# Tuning a minibinder against the PPC domain of AHL18

The target is the PPC domain of AT-hook motif nuclear-localized protein 18 from Arabidopsis thaliana.

Target sequence: ANAFRCHVMEITNACDVMESLAVFARRRQRGVCVLTGNGAVTNVTVRQPGGGVVSLHGRFEILSLSGSFLPPPAPPAASGLKVYLAGGQGQVIGGSVVGPLTASSPVVVMAASFGNASYERLPLEEEEETEREID

Starting binder sequence: MTEEEQANYVGGIKTAKLVAQKVLRENKGKSLKQLAKIFKKEVVKELRKMGGFSEQELKEMKAEVVN

Here is the predicted structure of the unmutated complex.
Amino acid sequence: ANAFRCHVMEITNACDVMESLAVFARRRQRGVCVLTGNGAVTNVTVRQPGGGVVSLHGRFEILSLSGSFLPPPAPPAASGLKVYLAGGQGQVIGGSVVGPLTASSPVVVMAASFGNASYERLPLEEEEETEREID
Amino acid sequence: MTEEEQANYVGGIKTAKLVAQKVLRENKGKSLKQLAKIFKKEVVKELRKMGGFSEQELKEMKAEVVN
């Protein structure tokens, strides 16, 4: 029941990747660690490592997707996604997702899930994102 | 959870992430069912090499398609 499980998920165009993962974790009553993903998203808002909140208009390809989702009774703040996107001219832009992460193509996510309280003691959120480089 | 179990688990997550990235990169165009099958096979293979997971844990490791 607390076994390490792997999942391949497709989030349909126009659906919110954030909500889809939150629903999955809630329905299964398992912690979910997002391992990778690809596809395109639109109109993304992110909090950058430097602290600013940036709204990105238009469609962007996912370069990396990571994060974790914990089911209730865990507080919402314990869940979240970090995304890096392909910007114009070879730029990379992204950060912690604020608000919805709307798919503008099918988004494939590969994740691991964990049963019960075991995940509460594991470093599902690797800190240090503030010392990360980028953009 | 013991320190050893935590270390194995963290290593397992890191291993699974690398496998997932490779599988997605190398298998573009495959169906979700095909991706799940390849993903499970490769994750189990790499975790077995790493050690620290019992055969029961490896058997319970399933890669399923979720809509």

All structures and effects on binding here are computed, not measured, and reflect how a structure prediction model scores the interface.

## The first helix and the edge strand

The first design introduces Q6L/V10I/L24M into the binder. It is superior to the start by the score and becomes the incumbent, the design on which further mutations are made. All three sites lie in helix 1. L6 keeps glutamine's contact with target L122 and adds R121, while I10 stays against target P123. The flexible M24 covers target T36, G37, N38 and M110, as leucine does, and also reaches V108. Broader nonpolar contact probably helps, though no single mutation can be credited.

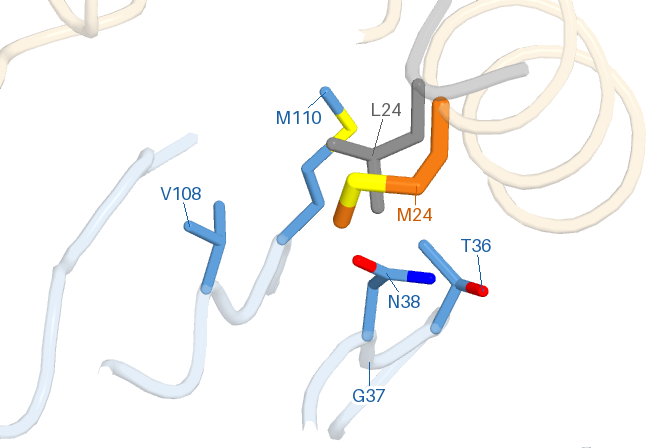
Binder mutation L24M, with the old side chain gray, the new one orange, and target T36, G37, N38, V108 and M110 blue. The close-ups each come from a single predicted structure, whose polar contacts are dashed; a bond that most other predictions lack is treated as absent in the text.

K28H/K62Q/E64L scores about level with the incumbent, which stays. In the binder's strand, L64 gives up glutamate's salt bridge to target R28 and its hydrogen bonds to C6 and H7. Backbone bonds persist from Q62 to target C6 and from L64 to target V8, which may be enough to hold the strand. Loop residue 28 loses only a marginal contact with target N38.

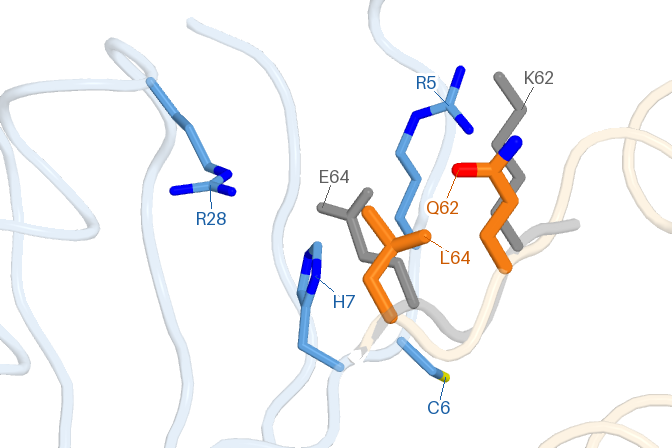
E64L and K62Q beside target R5, C6, H7 and R28.

I13A is predicted to weaken binding and is dropped. From helix 1, isoleucine reaches target F114 and L122, whereas alanine retains only F114. As the sole mutation, it suggests that this hydrophobic patch needs more than a methyl group to fill it.

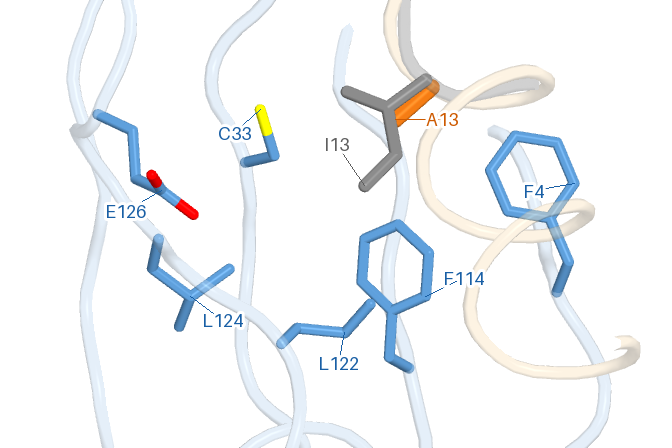
I13A among target F4, C33, F114 and L122.

M1W/F39R/E64M is far inferior by the score. The model cannot place this binder reliably, so only the old contacts offer clues: M1 lies against target S118, E64 pairs with target R28, and F39 in helix 2 meets target C6, L35 and M110. Burying a charged arginine in that last, nonpolar patch is a plausible cause, but the mutations are not tested separately.

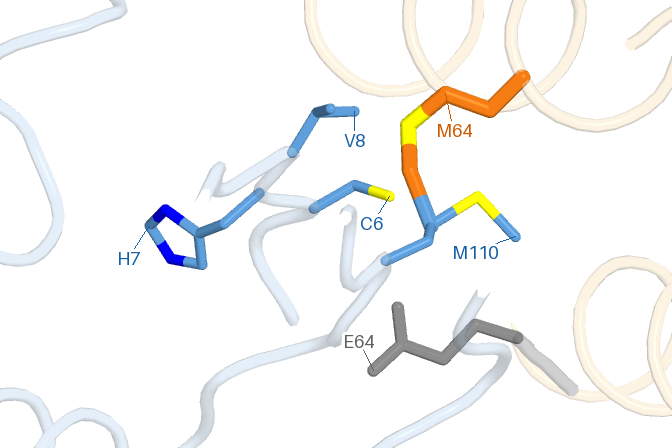
E64M near target C6, H7, V8 and M110, with the old binder laid onto the new pose.

G12A/A20M/A63V is predicted to destabilize the complex greatly. A12 and V63 make fuller contact with target F4 and C6, respectively. In helix 1, however, M20 loses alanine's contact with target L35, and I13 parts from target F114. The long methionine may wedge the helix away from a surface that alanine lets it approach closely.

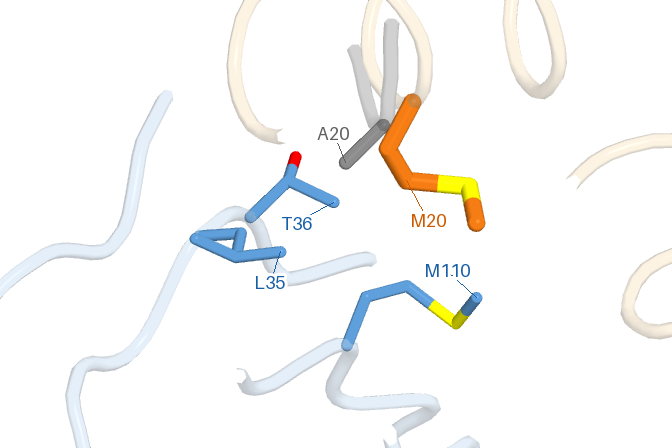
A20M facing target L35, T36 and M110.

With M1Y/K14Y/V65Y, predicted binding weakens. At the binder's N terminus, Y1 exchanges contacts with target S118 and R121 for a hydrogen bond to N2. Y14 finds no lasting partner, while Y65 reaches from the strand to target R132 and I134. These additions may not repay the losses in helix 1, where E3 gives up its salt bridge to target R121 and L6 leaves target R121 and L122.

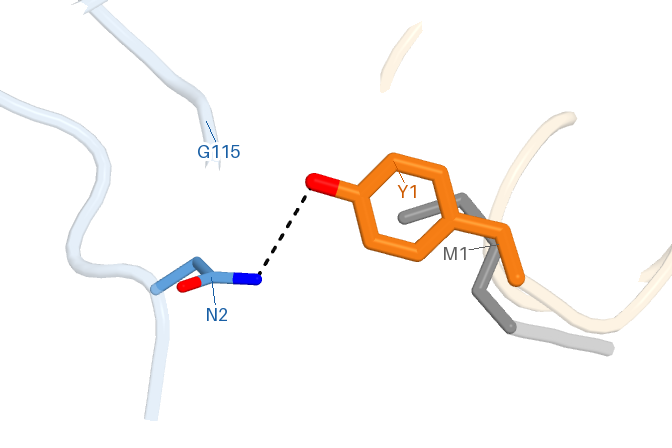
M1Y near target N2 and G115, with the old binder laid onto the new pose.

Y9W/A63L/E64H is slightly inferior by the score, so the incumbent holds. In helix 1, W9 keeps target F4, F114 and S118 but loses L122 and tyrosine's hydrogen bond to the N2 backbone. L63 settles against target C6, while H64 forfeits the salt bridge to target R28 and hydrogen bonds to C6 and H7. Since the E64L design tolerates similar losses, position 64 is not an obvious explanation.

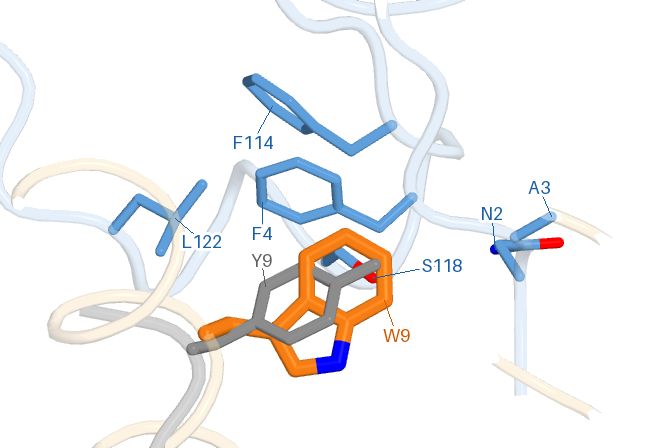
Y9W amid target N2, A3, F4, F114, S118 and L122.

## The second helix and the patch around target F4

F39L is predicted to strengthen binding and is carried forward. Leucine in helix 2 keeps the contacts with target C6 and M110 but releases target L35, which binder A16 now meets. Binder V66 also gains target H7. The benefit belongs to this mutation, and may arise because leucine's shape lets neighboring parts of the binder settle more comfortably.

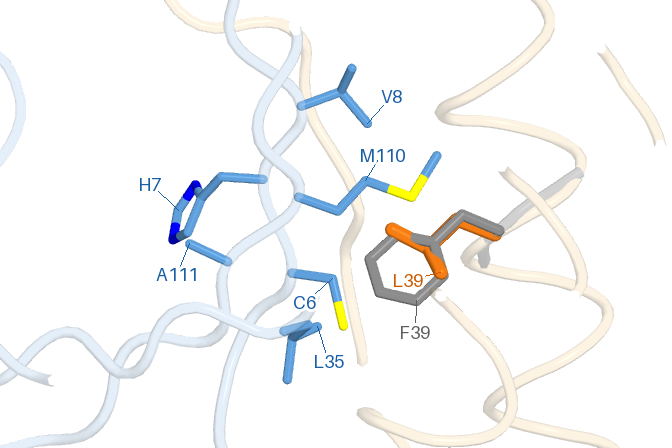
F39L beside target C6, V8, L35 and M110.

L6W/Y9N/G12M leaves predicted binding essentially unchanged and is not kept. The small, polar N9 abandons tyrosine's broad footprint, including target F4 and F114, and touches P123 instead. M12 now covers target F4 and F114, and W6 adds target P123. Neighboring turns of helix 1 seem able to compensate for one another.

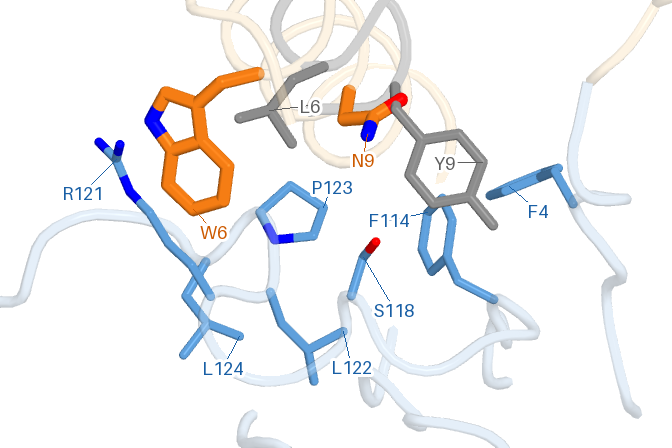
Y9N and L6W with target F4, F114, R121, L122 and P123.

Y9L/M61F/A63V is predicted to stabilize the complex and becomes the incumbent. L9 lacks tyrosine's hydrogen bonds but preserves nonpolar contact with target A3, F4 and L122. In the loop before the strand, F61 spans target F4 and C6, where methionine reaches only F4. V63 stays on target C6, and its branched side chain generally suits a strand. The credit cannot be divided, but A63V now looks an unlikely cause of the G12A/A20M/A63V result.

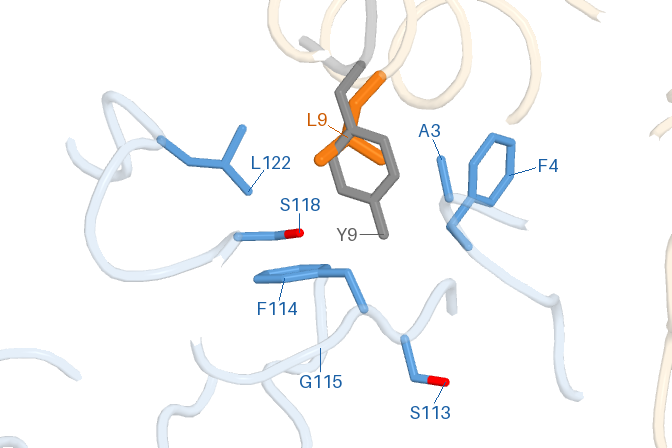
Y9L near target A3, F4, F114 and L122.

L6I/L9Q/M50F is comparable by the score, leaving the incumbent in place. I6 only grazes target R121 and L122. Q9 keeps target A3 and trades leucine's other nonpolar contacts for a hydrogen bond to the F4 backbone, which may offset the loss. Position 50 in helix 2 stays off the target with either side chain.

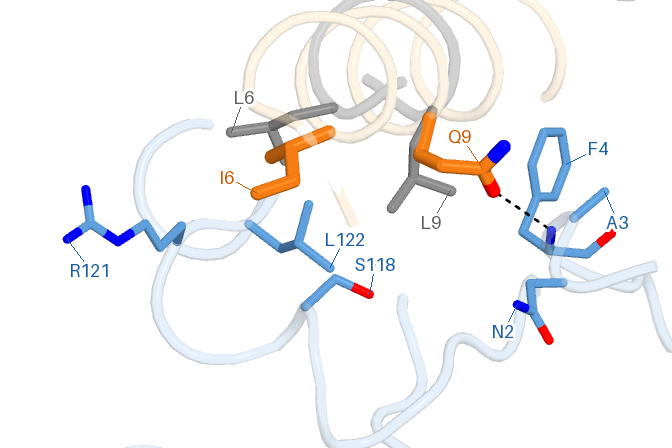
L9Q and L6I with target A3, F4, R121 and L122.

L18K/S54T/K62E has no clear effect on predicted stability and is set aside. K18 in helix 1 forms a salt bridge with target E131, but such a pair near the end of a chain may be worth little in water. Loop residue 54 remains out of contact. E62 keeps lysine's bond to target C6, which runs between backbones and so can survive a charge reversal.

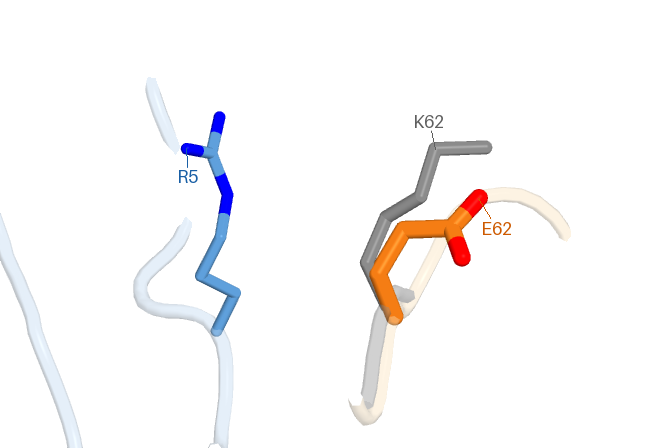
K62E next to target R5.

E3W/L9Y/A16L is inferior by the score. W3 cannot form glutamate's salt bridge to target R121 and turns up at A3 and F4, where binder L9 sits in the incumbent. Y9 merely brushes target P123, while L16 stays on target F4. The start of helix 1 appears to have shifted. Tyrosine fits position 9 in earlier incumbents, so its displacement probably depends on the surrounding mutations.

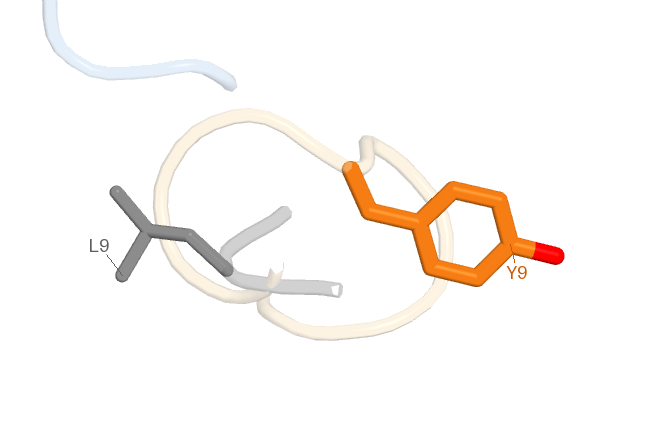
L9Y, with the old binder laid onto the new pose and no target residue close enough to draw.

## The target's sheet and its edge

K28Q/L39W/K62E roughly ties with the incumbent and is not adopted. Leucine 39 touches only target M110 in this background, whereas tryptophan adds C6, H7, V8 and L35. Meanwhile E62 loses the backbone bond to target C6, and Q28 remains at the fringe of target N38. Gains and losses may cancel. Position 39 evidently can accommodate a large ring, so size alone does not explain the advantage of F39L.

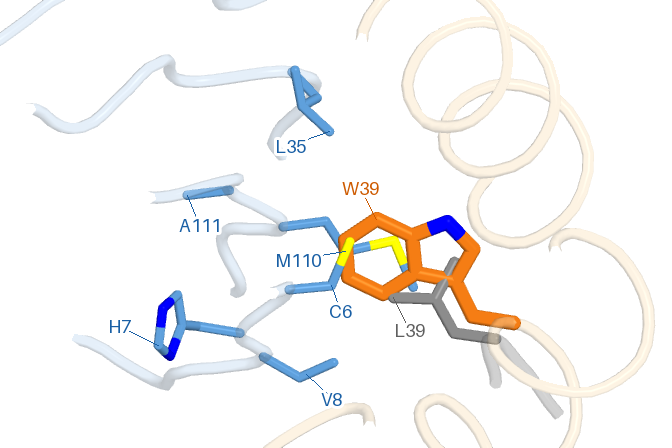
L39W against target C6, H7, V8, L35 and M110.

M1D/A20Y/L47M is predicted to weaken binding sharply. D1 has no steady partner, and M47 in helix 2 gains firmer contact with target F4. Y20 hydrogen-bonds to target N38 but loses target L35, and farther along helix 1, L9 leaves target F4 and I10 leaves target L122. As with A20M, bulk at position 20 may displace the helix, although neither design isolates that effect.

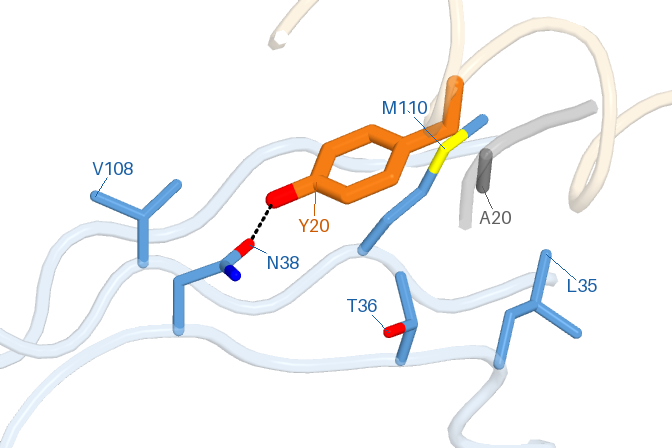
A20Y facing target L35, T36, N38, V108 and M110.

For I13F/Q21S/V66I, predicted binding is about the same, and the incumbent stays. F13 keeps target C33 but exchanges F4 and F114 for target L35, suggesting that another large hydrophobe can serve here. S21, like glutamine, only skims target L35 and T36. Near the binder's C terminus, I66 loses target H7 but preserves M9, F24 and the backbone bond to V8.

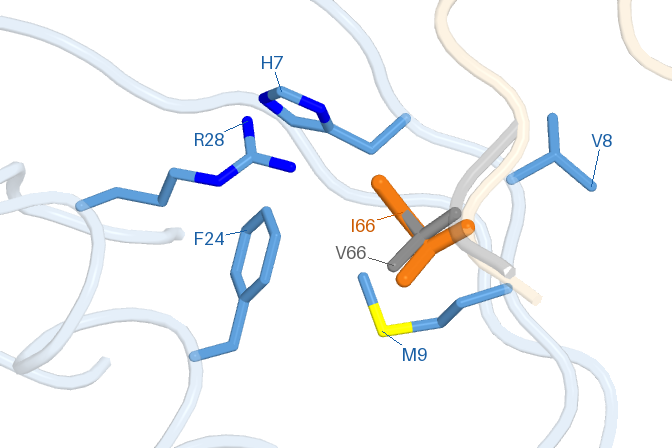
V66I among target H7, V8, M9, F24 and R28.

K28Q/Q34E/K62E is neither clearly superior nor inferior by the score and is not retained. Q28 stays marginal at target N38, and position 34 in helix 2 remains off the interface. E62 keeps its backbone bond and adds a salt bridge to target R5, while binder E3 loses its own to target R121. None of the designs containing K62E shows a clear gain, so charge matching here seems to matter little.

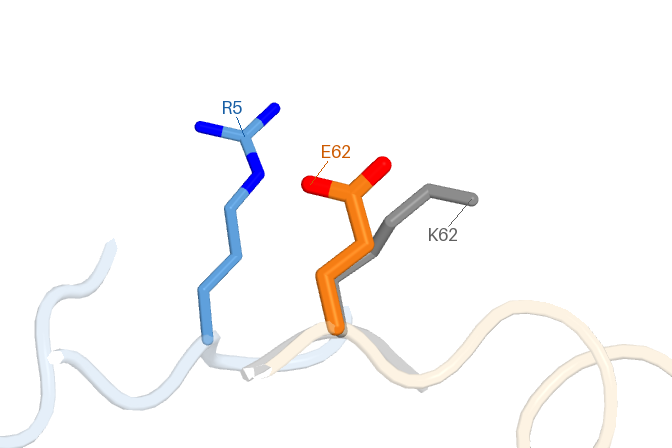
K62E alongside target R5.

## The interface as a whole

The best design carries Q6L/Y9L/V10I/L24M/F39L/M61F/A63V. It is far superior to the start by the score, and its interface is predicted with confidence.

Final binder sequence: MTEEELANLIGGIKTAKLVAQKVMRENKGKSLKQLAKILKKEVVKELRKMGGFSEQELKEFKVEVVN

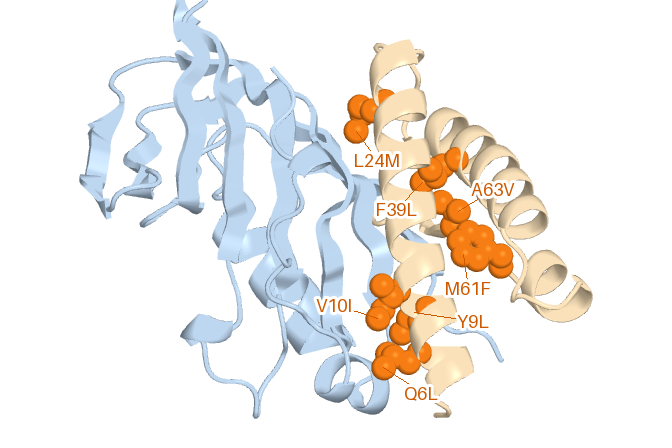
The final complex, with the target pale blue, the binder pale orange and side chains that differ from the start as orange spheres.

The predictions favor a continuous nonpolar face on helix 1. Binder L6, L9 and I10 cover the target's R121 to P123 segment, with L9 also reaching A3 and F4, though polar residues at position 9 are tolerated in some combinations. Position 13 calls for a substantial hydrophobe against target F4, C33 and F114. Position 20 does best as alanine, close to target L35 and M110, while the longer M24 spreads over the adjoining sheet.

On helix 2, the favored design places nonpolar L32, L35, A36 and L39 over the surface around target V8 and M110, with leucine preferred to phenylalanine at 39. Aromatic F53 and F61 meet target F4. Binder residues 62 to 66 pair through their backbone with target C6 and V8, supported by valines at 63 and 66. The charges at 62 and 64 appear replaceable.

The predictions argue against trimming position 13 to alanine. Less directly, because other mutations accompany them, they also disfavor bulk at 20, arginine at 39 and large aromatics at 1 or 3. Extra salt bridges at the rim bring no clear predicted benefit, so the priority is closely fitted hydrophobic side chains beside an intact strand pairing.